# Mutating a minibinder against UPF0301 protein A6F70_03670

The target was the bacterial UPF0301 protein A6F70_03670. Its binding site combined hydrophobic strand residues with acidic and polar side chains from the surrounding strands and loops. All structures and binding effects described here were computed, not measured.

Target sequence: MKTKKYLTNNFLIAMPSMEGDDFSKSVTYLCQHDEEGALGIVINKQHTMKMGAILDQLSITATTLEVAETPLFIGGPVQPERGFVLHSPVGNWDSTLQVNDEFALTSSKDILEAIAEDRGPEKWLVALGYAGWGAGQLEAEIQRNAWLHGEAESHIIFEEPLLQRWELAGHRIGVDISLISTDAGHC

Starting binder, 87 residues: MSLEERRERLRERLRELWERAVEYLREEGIDRDYDEDEIEEVIDFIEDEEEVDEFERDLDSLEERRRLSDFFVLLRFYRLMRRNRRR

Folding the sequences together gives this model.
Amino acid sequence: MKTKKYLTNNFLIAMPSMEGDDFSKSVTYLCQHDEEGALGIVINKQHTMKMGAILDQLSITATTLEVAETPLFIGGPVQPERGFVLHSPVGNWDSTLQVNDEFALTSSKDILEAIAEDRGPEKWLVALGYAGWGAGQLEAEIQRNAWLHGEAESHIIFEEPLLQRWELAGHRIGVDISLISTDAGHC
Amino acid sequence: MSLEERRERLRERLRELWERAVEYLREEGIDRDYDEDEIEEVIDFIEDEEEVDEFERDLDSLEERRRLSDFFVLLRFYRLMRRNRRR
Repeated sequence: MKTKKYLTNNFLIAMPSMEGDDFSKSVTYLCQHDEEGALGIVINKQHTMKMGAILDQLSITATTLEVAETPLFIGGPVQPERGFVLHSPVGNWDSTLQVNDEFALTSSKDILEAIAEDRGPEKWLVALGYAGWGAGQLEAEIQRNAWLHGEAESHIIFEEPLLQRWELAGHRIGVDISLISTDAGHC
Repeated sequence: MSLEERRERLRERLRELWERAVEYLREEGIDRDYDEDEIEEVIDFIEDEEEVDEFERDLDSLEERRRLSDFFVLLRFYRLMRRNRRR
């Protein structure tokens, strides 16, 4: 007897064969994965919009230019006009999916107000849109070798430079994914 | 229009979109059973007119982009994001 292995709090690391796809070289943080599907945030794709634009849209005044100039992420293709905050610690926010004891995803206005007033969570990023999978879909994609996966790490989510996250996530699971790309595309 | 009346109209809209989304997915070989309790759960989590406005915009965007294949992902998103809301 065993519990079905679901990948909540794992990274999905796009295999190099996905070149030219919306998820090409992406790292996705999985906020939820169960028998009904999965939900994740791409954490290494920068949006052209900045935090100030979302705050203006919601009539929230940022207390600092640093917050207003913080770049947003392209989190995925679902609801691409809507902002979601991936953050740590979990805190107490109005519309929150708690991923585990450390991380949460919040979609309510209250967390953005708190961030703008310098009383937000210690670590945060704001993504526009998210990645979603229906029941069984992610499992099928993994069986087709579209993704590698491994346990997530806070510094890769929030601190490492965006351009390094794909290779760092691969290295975390013992894979140099740049070498895999060389096999597929450069022989 | 009262919040409850807006919830009622939204409920009817969700039923209609469910039928269309199932039809769309069936053409792709995916069969999804109707579940009124899922609709009621989503509606029950809507607490005010601002949240109705948000949900209606999300449904409008889904239809405008011809993304009915994402309807069930959207419903699950709302269930996931709001079921842990404390009372």

Binder helix 4 initially laid Val73, Phe77, Leu80 and Met81 against the target, while its Arg76 and Arg79 paired with target Asp34 and Glu36, respectively. Helix 3 formed salt bridges with target Glu81 and Arg82. Each round mutated the best binder so far, the parent sequence, and was compared with it.

## Round 1

Mutating arginine 65 to lysine, arginine 79 to tyrosine and methionine 81 to glutamine was predicted to destabilize the complex greatly. No reliable pose emerged. The arginines had paired with target Glu81 and Glu36, and Met81 had rested on target Thr96, Leu97 and Leu105–Ser107, a patch that may suit polar glutamine poorly.

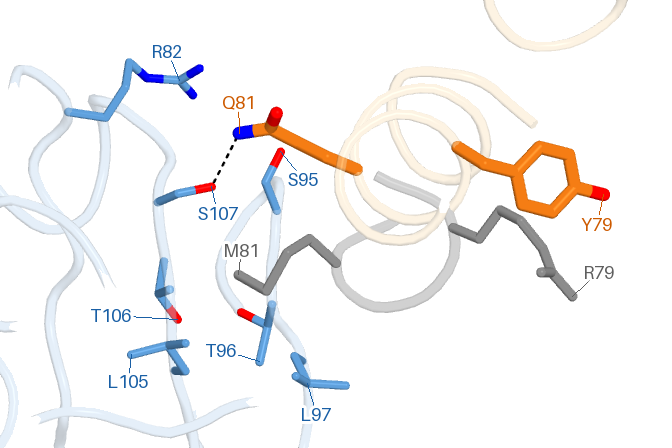
Methionine 81 to glutamine and arginine 79 to tyrosine (old side chains gray, new orange), with target residues including Thr96, Leu97 and Leu105 in blue. These views use one predicted model apiece and draw its polar contacts as dashes; the discussion ignores those that don't recur across predictions.

## Round 2

Arginine 65 to valine, aspartate 70 to phenylalanine and methionine 81 to isoleucine also brought strong predicted destabilization, with no dependable pose. Valine could not form the salt bridge to target Glu81, and branched isoleucine may have lacked methionine's reach. Binder Asp70 had only grazed target Val78.

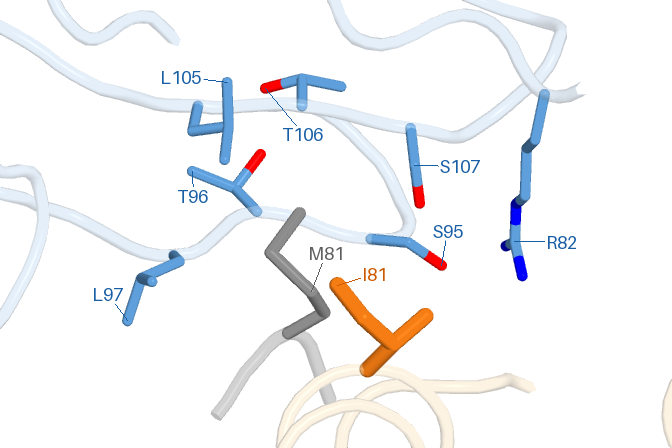
Methionine 81 to isoleucine, with target Thr96, Leu97 and Leu105.

## Round 3

Phenylalanine 77 to valine and tyrosine 78 to lysine were predicted to stabilize the complex greatly, and both were carried forward. Binder Val77 kept the contacts with target Leu39, Phe84 and Tyr130, giving up Gln79. Lys78 lay near the like-charged target Arg82, so the smaller valine's fit seemed the likelier benefit, although neither mutation was tested alone.

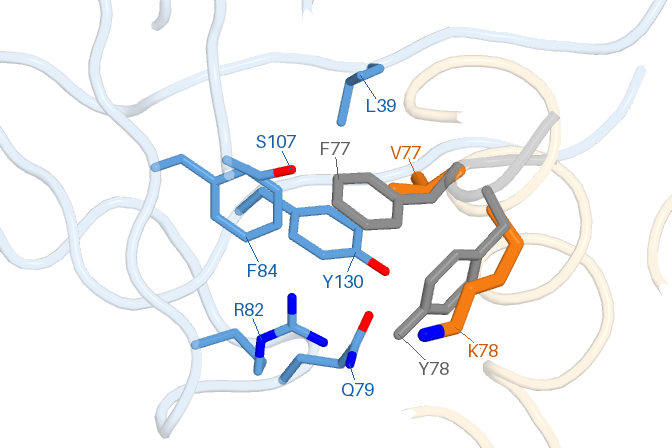
Phenylalanine 77 to valine and tyrosine 78 to lysine, with target Leu39, Arg82, Phe84 and Tyr130.

## Round 4

Leucine 74 to alanine, arginine 83 to serine and asparagine 84 to isoleucine caused a large predicted destabilization. Binder Ala74 still met target Gln79, but position 83 lost its packing against target Asp94 and position 84 its backbone hydrogen bond to that residue, possibly loosening the helix end.

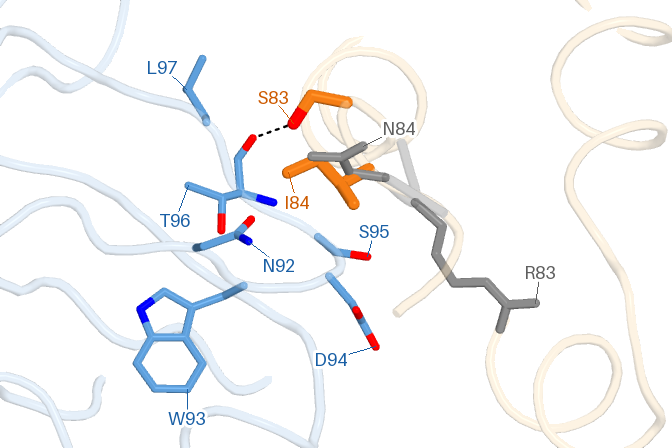
Asparagine 84 to isoleucine and arginine 83 to serine, with target Asp94, Thr96 and Leu97.

## Round 5

Serine 69 to asparagine, valine 73 to aspartate and leucine 74 to phenylalanine left predicted stability essentially unchanged, and the parent sequence stayed. Binder Asp73 kept target Gly132 but lost Tyr130, Phe74 retained target Gln79, and position 69 remained without a steady partner.

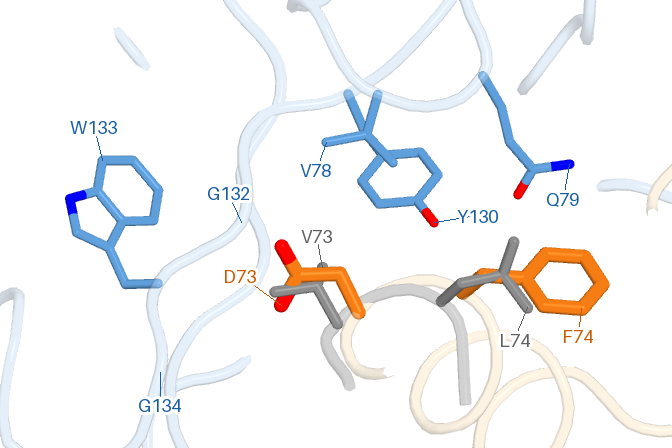
Valine 73 to aspartate and leucine 74 to phenylalanine, with target Gln79, Tyr130 and Gly132.

## Round 6

Leucine 74 to tyrosine, arginine 83 to isoleucine and arginine 87 to tyrosine were predicted to destabilize the complex. Binder Tyr74 still touched target Gln79, and position 87 remained free. Ile83 lost target Asp94 and Val77 lost target Phe84, suggesting a less well-seated helix.

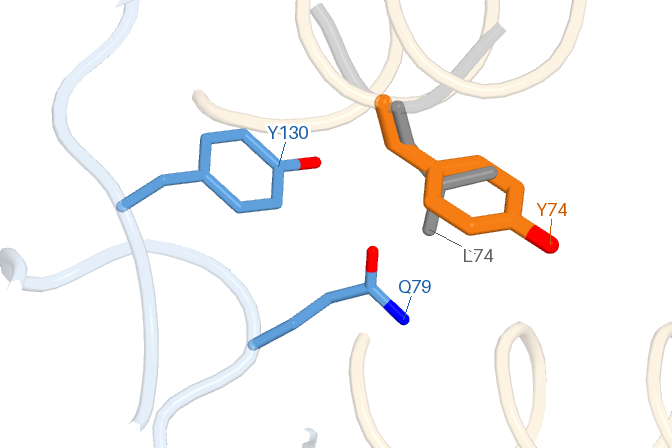
Leucine 74 to tyrosine, with target Gln79 and Tyr130.

## Round 7

With leucine 74 to glutamine, leucine 80 to methionine and arginine 82 to valine, the modelled complex was destabilized. The pose shifted: binder Gln74 moved onto target Val78, and Met80 exchanged target Gln32 for Phe84 and Thr96. Binder Ser61 and Arg65 both lost their bonds to target Glu81, a plausible cost.

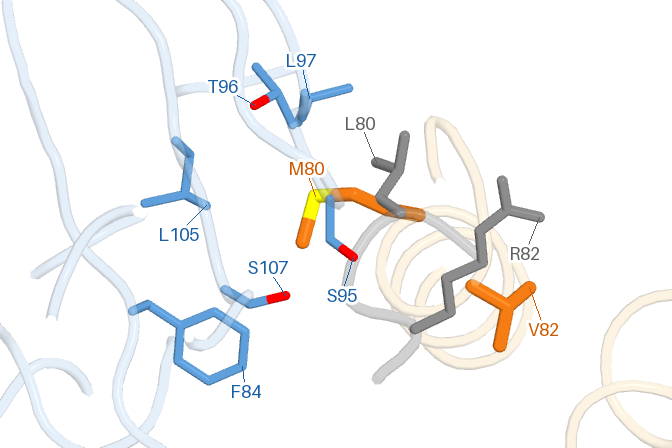
Leucine 80 to methionine and arginine 82 to valine, with the old binder overlaid on the new pose beside target Phe84, Ser95 and Leu97.

## Round 8

Serine 61 to alanine and leucine 74 to lysine were predicted to destabilize the complex severely. Alanine removed a hydrogen bond to target Glu81, while Lys74 touched target Val78 and Gln79. The binder shifted, and its Asp58 lost the salt bridge to target Arg82; new bridges from binder Arg32 and Asp48 apparently did not compensate.

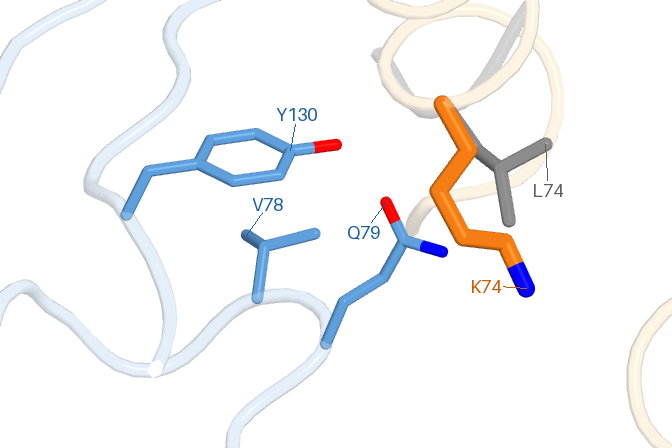
Leucine 74 to lysine, with target Val78, Gln79 and Tyr130.

## Round 9

Serine 61 to alanine, paired with arginine 67 to histidine, was computed to destabilize the complex. Binder Ala61 touched target Glu81 but could not hydrogen-bond to it, and His67 lost a faint contact with target Pro77. Together with round 8, this suggested that the serine hydroxyl was useful.

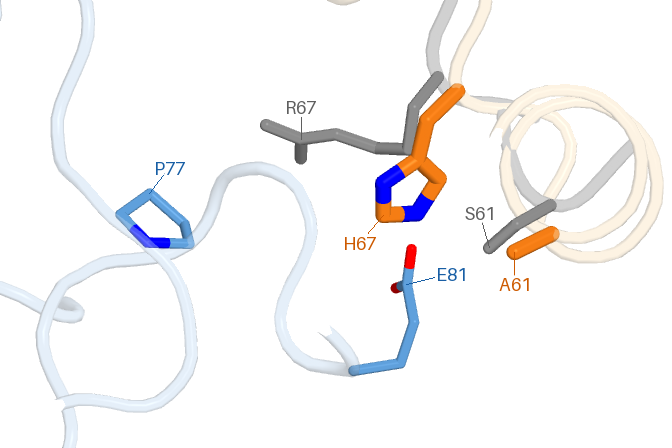
Serine 61 to alanine and arginine 67 to histidine, with target Pro77 and Glu81.

## Round 10

Valine 73 to leucine, leucine 74 to isoleucine and arginine 82 to glutamate were predicted to stabilize the complex, giving a new parent sequence. The longer binder Leu73 traded target Tyr130 for Trp133, and Ile74 kept target Gln79. Binder Glu82 gained a hydrogen bond to target Ser95, and Met81 a backbone one to target Thr96. Any of these could have contributed.

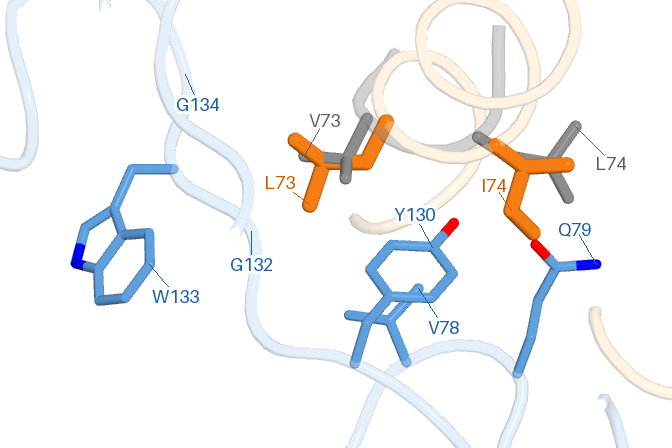
Valine 73 to leucine and leucine 74 to isoleucine, with target Gln79, Tyr130, Gly132 and Trp133.

## Round 11

Leucine 73 to phenylalanine, arginine 76 to lysine and asparagine 84 to methionine produced a large predicted destabilization and no trustworthy pose. Binder Arg76 had bridged target Asp34 and Glu36, which lysine's smaller charged group may not manage. Phenylalanine might also have crowded target Gly132 and Trp133.

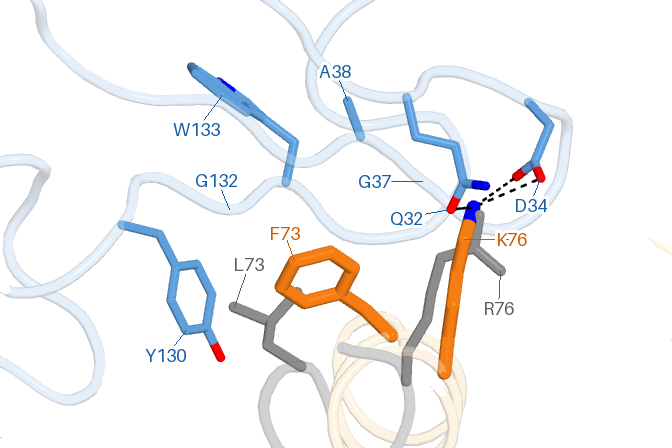
Leucine 73 to phenylalanine and arginine 76 to lysine, with target Asp34, Gly132 and Trp133.

## Round 12

Arginine 65 to tyrosine, arginine 67 to methionine and leucine 73 to isoleucine were predicted to destabilize the complex markedly. Binder Tyr65 lost the packing on target Pro80, and Val77 lost target Phe84. Ile73 added target Tyr130, however, and Met67 still brushed target Pro77, so the contacts only partly explained the result.

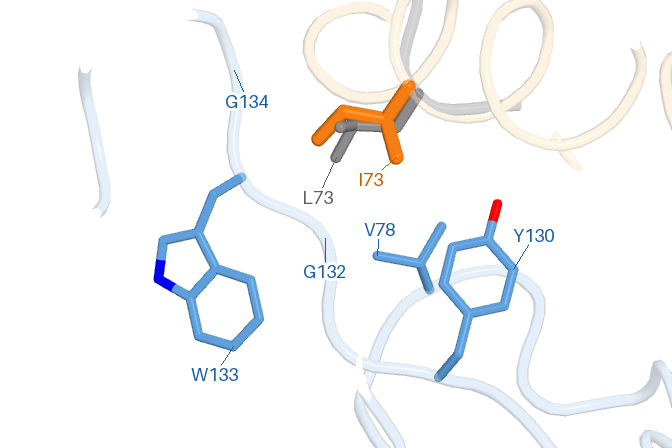
Leucine 73 to isoleucine, with target Tyr130, Gly132 and Trp133.

## Round 13

Tryptophan 18 to alanine, tyrosine 24 to arginine and arginine 67 to lysine stabilized the modelled complex, and all three entered the parent sequence. Positions 18 and 24, in helix 1, had no steady target contact before or after, and Lys67 lost a marginal one with target Pro77. The contacts did not explain the gain.

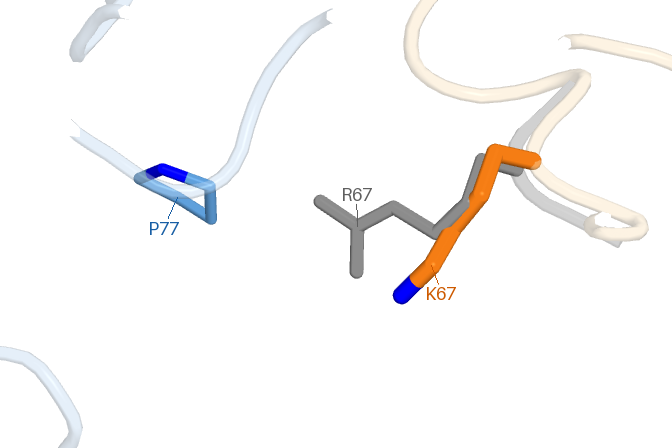
Arginine 67 to lysine, with target Pro77.

## Round 14

Arginine 65 to leucine, arginine 76 to leucine and glutamate 82 to isoleucine were predicted to destabilize the complex sharply, leaving its pose uncertain. These hydrophobic side chains could not replace the salt bridges to target Glu81, Asp34 and Glu36 or the hydrogen bond to target Ser95.

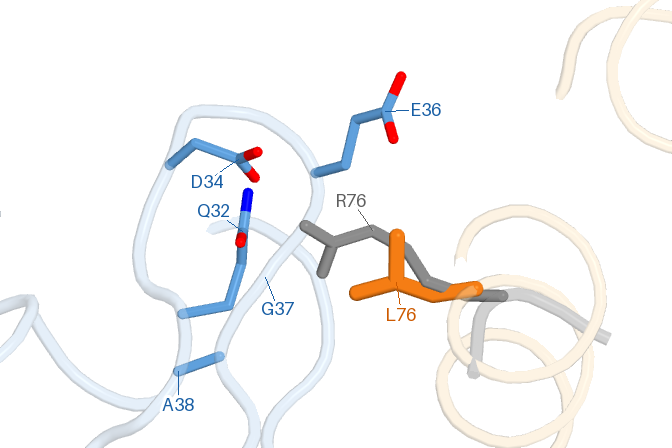
Arginine 76 to leucine, with target Asp34 and Glu36.

## Round 15

For leucine 73 to aspartate and methionine 81 to isoleucine, the prediction was destabilization. Binder Asp73 lost target Trp133, and Ile81 touched only target Ser95, abandoning methionine's broad patch. Binder Arg76 exchanged its salt bridges for hydrogen bonds to the target backbone. Since Asp73 had been tolerated in round 5, isoleucine seemed the likelier cause.

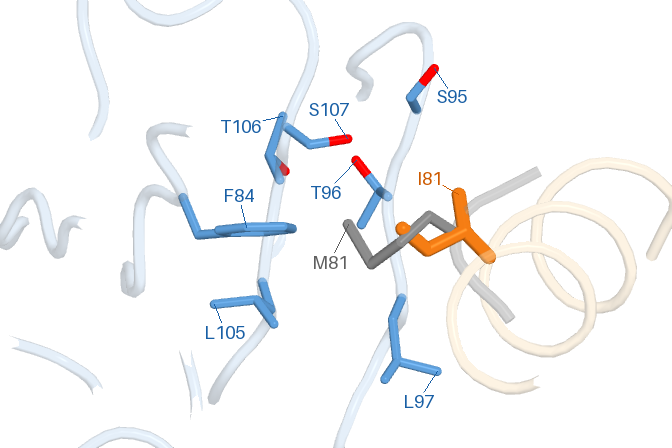
Methionine 81 to isoleucine, with target Phe84, Ser95, Thr96 and Leu105.

## Round 16

Leucine 73 to arginine, arginine 76 to alanine and methionine 81 to valine were computed to destabilize the complex greatly. No reliable pose was found. The mutations put a charge where leucine had met target Trp133, removed the partner of target Asp34 and Glu36, and shortened the side chain facing target Leu105.

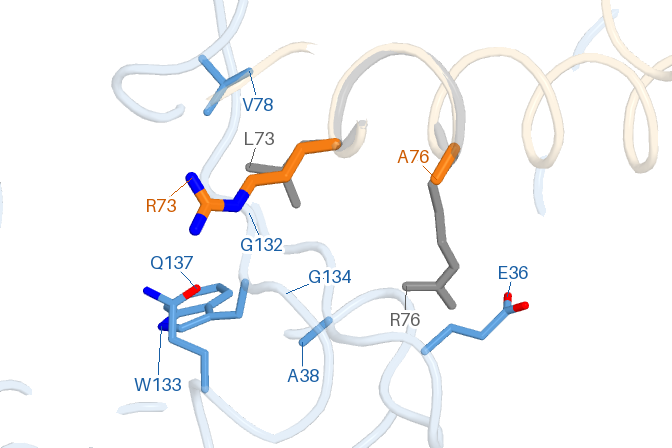
Leucine 73 to arginine and arginine 76 to alanine, overlaid on the earlier pose beside target Glu36, Gly132 and Trp133.

## Round 17

Glutamate 54 to aspartate and glutamate 82 to serine had no appreciable effect on predicted stability and were not kept. The shorter binder Asp54 still paired with target Arg82. Binder Ser82 lost the hydrogen bond to target Ser95, suggesting that this bond was dispensable.

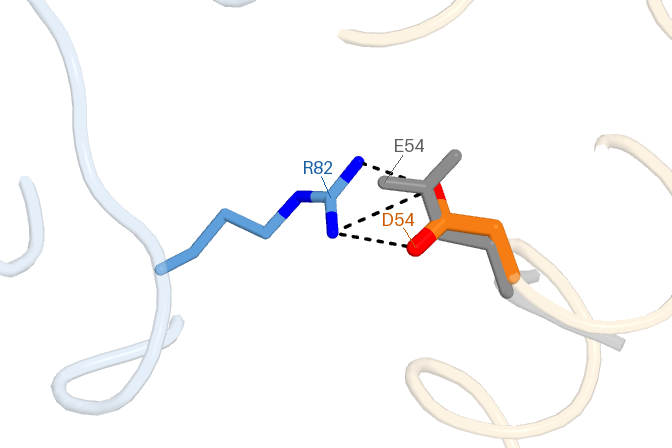
Glutamate 54 to aspartate, with target Arg82.

## Final design and what the target favors

The best design came from round 13 and carried the mutations of rounds 3, 10 and 13. It was predicted to form a much more stable complex than the starting binder, with a confidently modelled interface.

Final sequence: MSLEERRERLRERLRELAERAVERLREEGIDRDYDEDEIEEVIDFIEDEEEVDEFERDLDSLEERRKLSDFFLILRVKRLMERNRRR

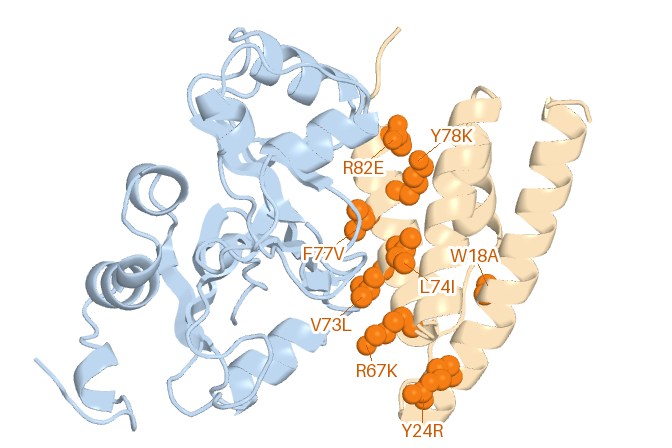
The final complex, with the target pale blue, the binder pale orange and the mutated side chains as orange spheres.

Because mutations came in groups, individual preferences remained inferences. On binder helix 4, the predictions favored compact valine at 77 against target Leu39, Phe84 and Tyr130, and long, unbranched methionine at 81 against target Phe84, Thr96 and Leu105–Ser107. Leucine at 73 suited target Gly132 and Trp133, and isoleucine at 74 suited target Gln79, although both positions tolerated some change.

Around this core, the predictions favored binder Arg76 against target Asp34 and Glu36, binder Ser61 and Arg65 against target Glu81, and acidic binder residues at 54 and 58 against target Arg82. They argued against replacing binder Ser61, Arg65, Arg76 or Met81: every variant that did so was predicted to destabilize the complex, even where lysine preserved an arginine's charge.